# Mutating an antibody Fv against a GIY-YIG nuclease family protein

The starting design is an antibody Fv that sits with both its heavy chain (HC) and light chain (LC) against a GIY-YIG nuclease family protein from a Candidatus Bathyarchaeota archaeon.

Starting design: VH: QVQLQQSGPELVRPGASVKMSCKASGYTYTLTPMHWVKQRPGQALEWIGMIFPINGQSTLNQKFRGKATLNVDKSSNTAYMQLSSLTSEDSAVYYCAREESDRDYWGQGTTLTVSS VL: DIQMTQSPASLSASVGETVTITCRASENIYKQLTWYQQKQGKSPQLLVYNADELVEGVPSRFSGSGSGTQFSLKINSLQPEDFGGYFCQHQLRTPFTFGGGTKLEVK

Target: MVLKGSYLLVLSVKKRIRFKPGSLPRAELPAGCYVYVGSAKGPGGFEKRVLRHLKKVKKARWHIDYLTGRKDVEVESVFYTSPRYSESLLINFLSSLGFRKVIKGFGTTDHPGDFSHLLYSGEDEGKTIDRIKSAMVKRGFYFILFEKDSLRGFSNHTRDVQKVGWGRVRG

Here is the predicted structure of the unmutated complex.
């Protein structure tokens, strides 16, 4: 059984970066915290998708790989949301909190009506996580938050079914 | 394959409490919550609330605050719902359900009859 | 809370007819709507999610449509096994309220 659904990937960019995300134009990101809205539709599902985001050595397949593969970009947390929440719904949710879309076309190959699936927070990662969490609770959105230490549990194959749901554990 | 097995029917007196269970087999803990749903005879379905098995975090429909309490037991892969201060309005079939992206799993339902 | 208004409450139809059931949300729920079928004495079964995504194994005579506040479930060429109860539910935010239901009966 493979978990599928949409998620929020919270990233810290430790210094200003300039890069070319695949076929998109050259882009620049100031240092700060970003949120990427992703969807795990493939046969590996949510677990393998998150493990891929944590790897630094990989052949870039998606726009997000050009960020997560960089040493100055760190995955801080992942919000797994309802398996029925669309990427567009999550983009709208983040925009309503004041997050700003950046890099036109980023992550939107399958959703050409969306400007970008990468958003800038304007706050540090701790405050960013707390703002998303608080807003989801207050608005009745459900989620499971996997903080950095909890992301290690995704690699335990003998406990994968039971550990798939353990993301609220902080190490 | 995932199966949800609910506890058997309950016949109770007004004012009492009841605790019903929903045991998951096949996959014991997931990232998606266990939902609880009420259905009185001939009536619409009513969402009671949900609980995340991983950490016990729950959310209730405001209509059921003070009436329903949701819990999980990770060691037995079982979700529980307790209903308190029972009245005839609580007589219903109660379902547990778990959703995935492209399918649902529902228990068979637990019938509660509150009768003096 | 988001209110779901489902219509009609009951509907009589013959095998082979095409019927449409509707749900209206009290506010924009985008495409966060599911349709369930419930046979007498049985648990609900998911037919459609995200307004128009048909569950694998559900016959193609079923289709969902809509976004925003107006949604429909259409059943083309009714079969004997299609008679029973139908419910919509929004899945935007808690509480995840249901529509009042539609009883589809054979004429």
């Amino acid at each position: 059984m493979v978990l599928k659904g949409s998620y929020l990937l919270v990233l810290s960019v430790k210094k200003r970066i300039r890069f070319k995300p695949g076929s998109l134009p050259r882009a620049e990101l100031p240092a700060g915290c970003y949120v990427y809205v992703g969807s795990a539709k493939g046969p590996g599902g949510f677990e393998k998708r998150v493990l891929r985001h944590l790897k630094k050595v990989k052949k870039a397949r998606w726009h997000i790989d050009y960020l997560t593969g960089r040493k100055d970009v760190e995955v801080e947390s992942v919000f797994y949301t309802s398996p029925r929440y669309s990427e567009s719904l999550l983009i709208n949710f983040l925009s309503s909190l004041g997050f700003r879309k950046v890099i036109k076309g980023f992550g939107t190959t399958d959703h050409p009506g969306d400007f970008s699936h990468l958003l800038y927070s304007g706050e540090d990662e701790g405050k960013t996580i707390d703002r998303i969490k608080s807003a989801m609770v207050k608005r009745g959105f459900y989620f499971i938050l996997f903080e950095k230490d909890s992301l290690r549990g995704f690699s335990n194959h003998t406990r994968d079914v039971q550990k798939v749901g353990w993301g609220r554990v902080r190490g | 394959q995932v199966q949800l097995q609910q506890s058997g029917p309950e016949l109770v007196r007004p004012g009492a409490s009841v605790k019903m269970s929903c045991k998951a087999s096949g996959y014991t803990y997931t990232l998606t919550p266990m939902h609880w749903v009420k259905q009185r005879p001939g009536q619409a379905l009513e969402w009671i609330g949900m609980i995340f098995p991983i950490n016990g975090q729950s959310t209730l429909n405001q209509k059921f605050r003070g009436k329903a309490t949701l819990n999980v037991d990770k060691s037995s892969n079982t979700a529980y719902m307790q209903l308190s201060s029972l009245t005839s309005e609580d007589s219903a079939v109660y379902y547990c359900a778990r959703e995935e992206s492209d399918r649902d799993y529902w228990g068979q339902g637990t019938t509660l009859t509150v009768s003096s | 809370d988001i209110q779901m208004t489902q219509s009609p409450a009951s509907l009589s139809a013959s095998v082979g007819e095409t019927v449409t059931i509707t749900c209206r949300a009290s506010e924009n729920i985008y495409k966060q709507l599911t349709w369930y079928q419930q046979k007498q004495g049985k648990s609900p079964q998911l037919l459609v999610y995200n307004a128009d995504e048909l569950v694998e194994g559900v016959p193609s005579r079923f289709s969902g449509s809509g976004s925003g506040t107006q949604f429909s479930l259409k059943i083309n060429s009714l079969q004997p096994e299609d008679f029973g109860g139908y419910f919509c539910q929004h899945q935007l935010r808690t509480p995840f309220t249901f529509g009042g239901g539609t009883k589809l009966e054979v004429k």

Numbering is sequential along each chain, and residues without an HC or LC label belong to the target. HC Leu31 nestles against Leu3, Phe46, Tyr80 and Phe146. CDR-H3 gathers around Arg84, while CDR-L3 lies along Arg139, Gly140 and Phe141.

All structures and binding effects here are computed, not measured. Each design is compared with the reference, the best design so far, which is initially the starting one.

## HC I54P

What does proline do in CDR-H2?

Result: HC I54P is predicted to destabilize the complex. Isoleucine rests against Trp166, whereas the mutant cannot be placed reliably. Proline may remove that packing or distort the loop.

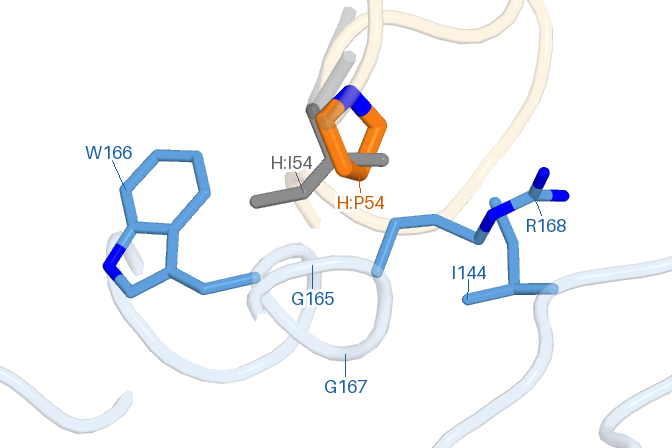
HC I54P overlaid on the reference pose near Ile144 and Trp166, with the old side chain gray, the new orange and target residues blue. Each close-up shows one of several predicted models, with close polar atoms joined by dashes; the description keeps to bonds found in a majority of the models.

## HC Y29I and LC R93H

How do two smaller side chains fare together?

Result: Predicted binding is weaker. HC Tyr29 leans on Gln162, while isoleucine only grazes Val161. LC His93 keeps the arginine's contacts with Arg139 and Gly140 but loses Phe141. Either mutation could be responsible.

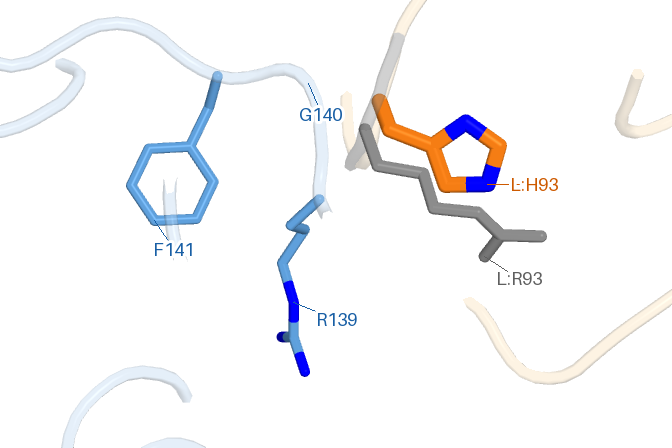
LC R93H beside Arg139, Gly140 and Phe141.

## HC D104E

Does the length of this CDR-H3 acid matter?

Result: HC D104E is expected to reduce affinity. Glutamate preserves the salt bridge to Arg84 and adds packing, but HC Glu100, HC Ser101 and HC Arg103 lose their backbone hydrogen bonds to that arginine. The extra methylene probably disturbs the loop's fit.

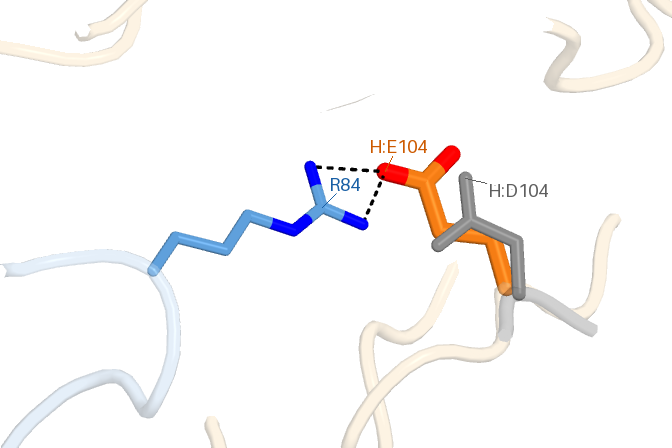
HC D104E beside Arg84.

## HC Q57L

What if a CDR-H2 glutamine becomes leucine?

Result: The mutation is predicted to be deleterious. Neither residue touches the target consistently, and packing is even gained elsewhere, so the contacts do not explain the outcome.

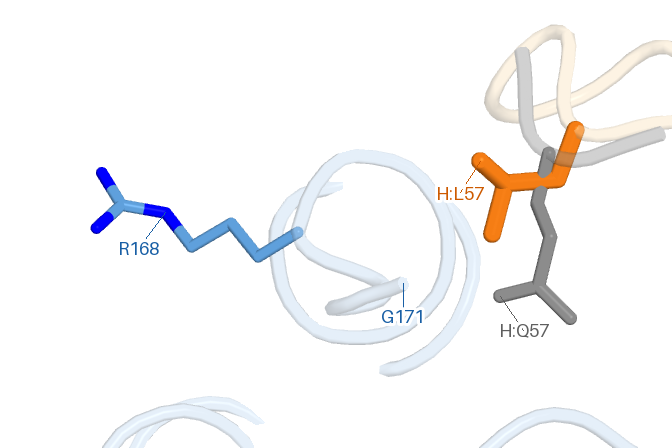
HC Q57L near Arg168 and Gly171.

## HC F52L and HC I54N

What follows from changing two hydrophobic CDR-H2 residues?

Result: Predicted binding is reduced. HC Phe52 touches Tyr142 and Ile144, but leucine reaches only Tyr142, and HC Asn54 gives up the isoleucine's contact with Trp166. The Fv shifts, losing LC hydrogen bonds to Arg84 and Tyr85. Diminished nonpolar surface is a plausible cause, though neither mutation is isolated.

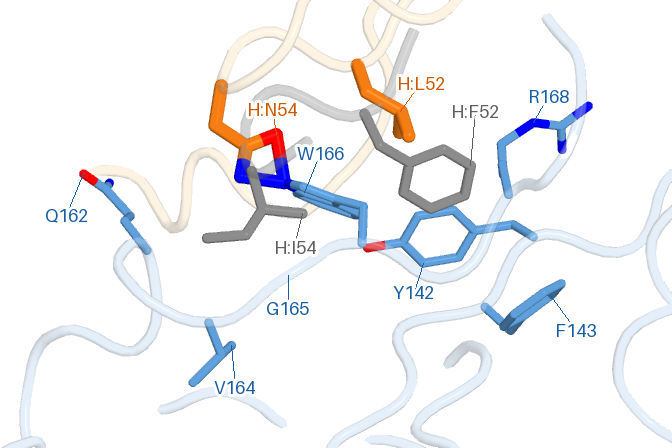
HC F52L and HC I54N near Tyr142, Phe143 and Trp166.

## HC L31H

How does histidine compare with leucine in CDR-H1?

Result: HC L31H is predicted to destabilize the complex severely. Leucine fits against Leu3, Phe46, Tyr80 and Phe146, while histidine yields no dependable pose. A flat, polar ring probably suits this hydrophobic patch poorly.

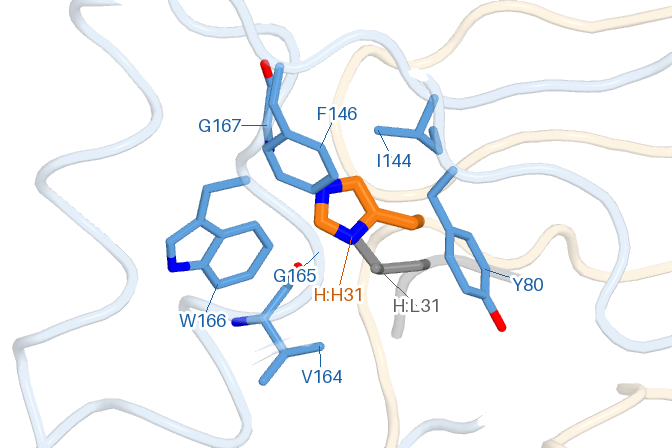
HC L31H overlaid on the reference pose near Tyr80, Ile144 and Phe146.

## HC L31N

What about asparagine, which is closer to leucine in shape?

Result: Predicted binding is much weaker. Leucine's packing again gives way to an uncertain placement. Both replacements are polar, suggesting that the patch requires hydrophobicity.

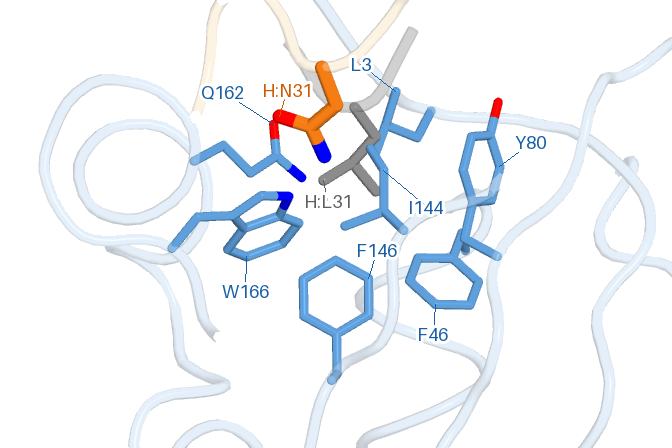
HC L31N among Leu3, Phe46, Tyr80 and Phe146.

## HC Y29F

What happens without this tyrosine's hydroxyl?

Result: Affinity is expected to fall. Tyrosine lies against Gln162, but the phenylalanine design has no trustworthy pose. A polar group on the ring may matter, although that packing contact does not show why.

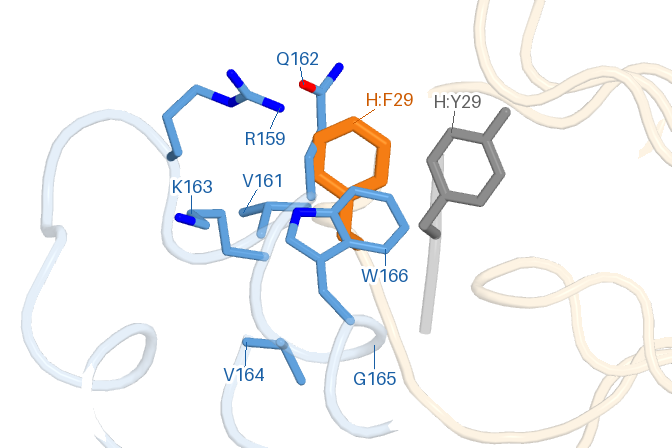
HC Y29F overlaid on the reference pose near Val161 and Gln162.

## LC Y49H

How does a smaller ring behave at this framework position?

Result: LC Y49H is predicted to be strongly deleterious. Tyrosine flanks Arg84, and the mutant's contacts cannot be assigned with confidence. The larger, electron-rich ring may be a better partner for arginine.

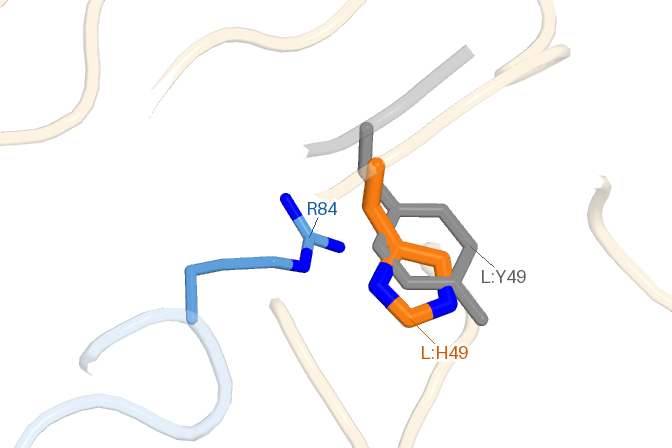
LC Y49H beside Arg84.

## HC D102W and LC T94R

What does added bulk in both CDR3 loops do?

Result: Predicted binding is greatly reduced. In the reference, HC Asp102 just brushes Arg84, and LC Thr94 meets Gly140 through packing and a backbone hydrogen bond. No reliable arrangement emerges for the mutant. Crowding at either site is possible.

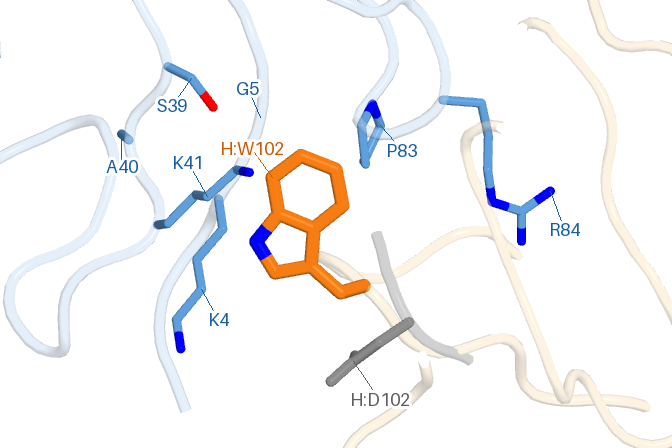
HC D102W near Lys4, Pro83 and Arg84.

## HC Y29L

How does leucine fare in the tyrosine's place?

Result: HC Y29L is expected to reduce affinity. The Gln162 contact disappears, leucine finds no lasting partner, and the Fv moves. Hydrophobicity alone seems insufficient here.

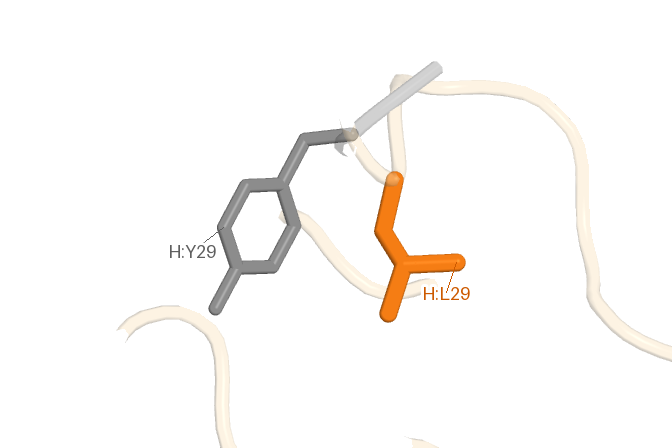
HC Y29L with the reference binder overlaid on the new pose and no target residue close enough to draw.

## LC R93S

What if the CDR-L3 arginine shrinks to serine?

Result: Predicted binding is improved, and this design becomes the reference. Serine retains Gly140 and Phe141 but no longer touches Arg139, perhaps relieving repulsion between arginines. Elsewhere, HC Tyr29 gains packing with Glu47 and LC Leu92 with Phe141, while HC Glu99 loses its salt bridge to Arg84.

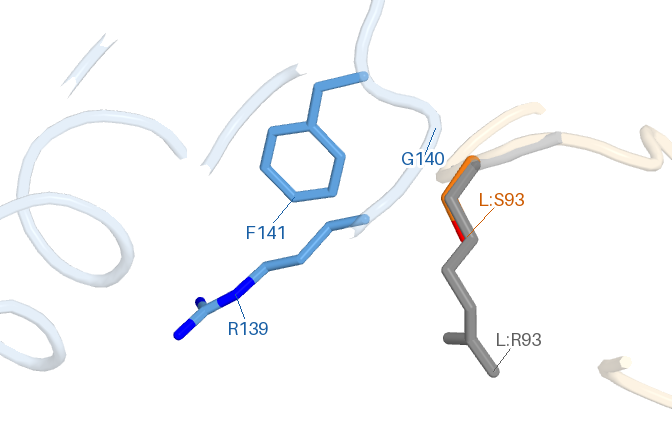
LC R93S beside Arg139, Gly140 and Phe141.

## HC Y29H

With LC Ser93 in place, what does histidine do at HC position 29?

Result: HC Y29H is predicted to stabilize the complex and joins LC R93S in the reference. Before the mutation, tyrosine touches Leu3, Glu47 and Val169 and hydrogen-bonds to Glu47. Histidine keeps that bond while packing against Leu3 and Gln162, and the HC Glu99 salt bridge returns. A compact, hydrogen-bonding ring may fit best, consistent with the weaker predictions for phenylalanine and leucine.

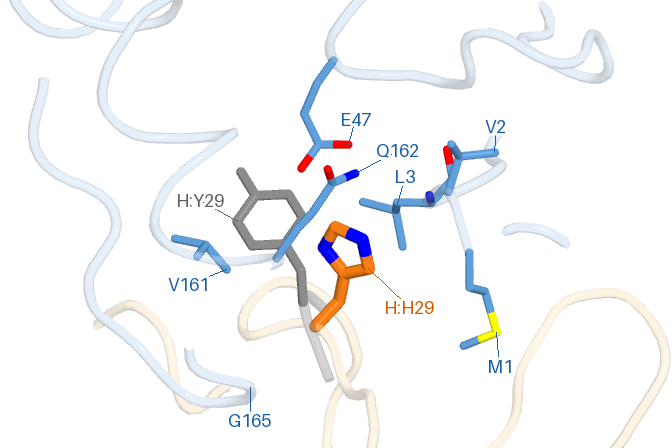
HC Y29H near Leu3, Glu47 and Gln162.

## LC S93R and LC T94L

What comes of restoring arginine with leucine next to it?

Result: Predicted binding is far weaker. Arginine regains Arg139. Leucine keeps the backbone-to-backbone bond with Gly140 but cannot reproduce threonine's side-chain hydrogen bond there, and the pose changes. This design alone cannot apportion the loss.

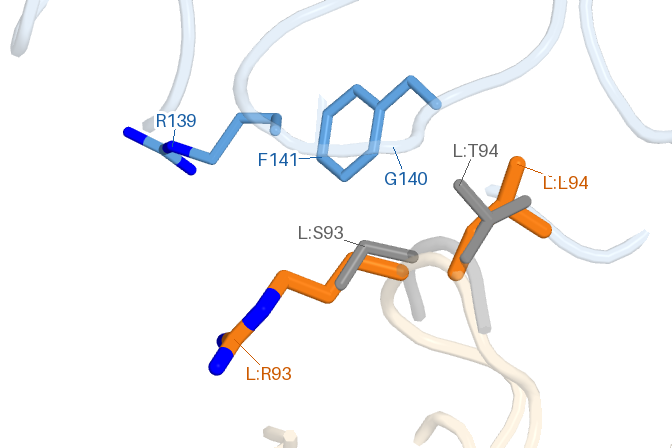
LC S93R and LC T94L beside Arg139, Gly140 and Phe141.

## LC T94L

What does that leucine do alone?

Result: LC T94L is predicted to be deleterious, so the reference stands. The backbone bond to Gly140 survives, but threonine's side-chain bond and packing vanish as the Fv shifts. The hydroxyl therefore appears useful. The loss is smaller than for the pair, suggesting that LC Arg93 adds a penalty in that setting.

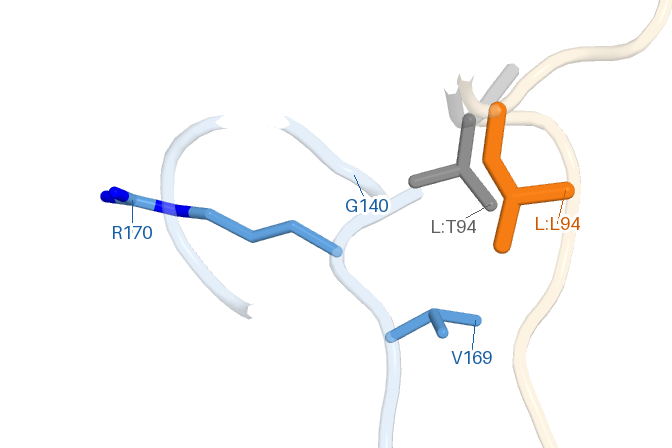
LC T94L near Gly140, Val169 and Arg170.

## LC E53K and LC S93R

What if the restored arginine accompanies a charge reversal in CDR-L2?

Result: The pair is expected to enhance affinity and is carried forward. Arginine adds Arg139 to serine's contacts with Gly140 and Phe141, while neither LC Glu53 nor LC Lys53 steadily engages the target. Because earlier comparisons favor serine, lysine may supply the gain, but it is never tested alone and the contacts offer no clear explanation.

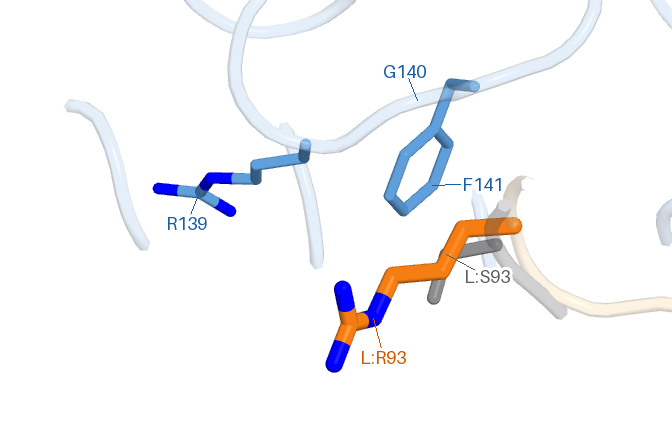
LC S93R beside Arg139, Gly140 and Phe141.

## The final design and what the target wants

Best design overall: VH: QVQLQQSGPELVRPGASVKMSCKASGYTHTLTPMHWVKQRPGQALEWIGMIFPINGQSTLNQKFRGKATLNVDKSSNTAYMQLSSLTSEDSAVYYCAREESDRDYWGQGTTLTVSS VL: DIQMTQSPASLSASVGETVTITCRASENIYKQLTWYQQKQGKSPQLLVYNADKLVEGVPSRFSGSGSGTQFSLKINSLQPEDFGGYFCQHQLRTPFTFGGGTKLEVK

It differs from the start by HC Y29H and LC E53K, since LC position 93 is back to arginine. Its predicted binding is much stronger than the starting design's, and its interface is modelled with confidence.

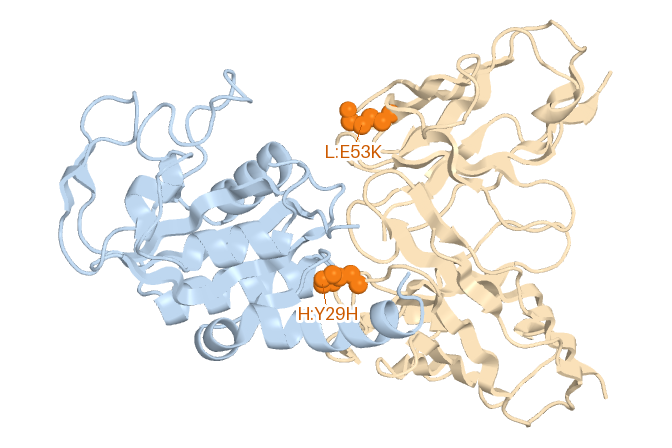
The final complex, with the target pale blue, the binder pale orange, and the HC Y29H and LC E53K side chains as orange spheres.

The predictions favor a hydrophobic anchor, HC Leu31, against Leu3, Phe46, Tyr80, Ile144 and Phe146, with HC Phe52 and HC Ile54 covering the adjoining surface from Tyr142 to Phe146. Around Arg84 they favor the aromatic LC Tyr49 and the short acid HC Asp104, accompanied by HC Glu99 and the CDR-H3 backbone.

HC position 29 does best with a polar ring that hydrogen-bonds to Glu47, and LC position 94 with threonine bonding to Gly140. HC Gln57, which bonds to the Phe143 backbone in the final model, is preferred over leucine. At LC position 93, serine is favored as a single change, while arginine is accommodated alongside LC Lys53.

The predictions argue against polar replacements for HC Leu31, purely nonpolar side chains at HC position 29, proline at HC position 54, and changes that disturb the fit around Arg84.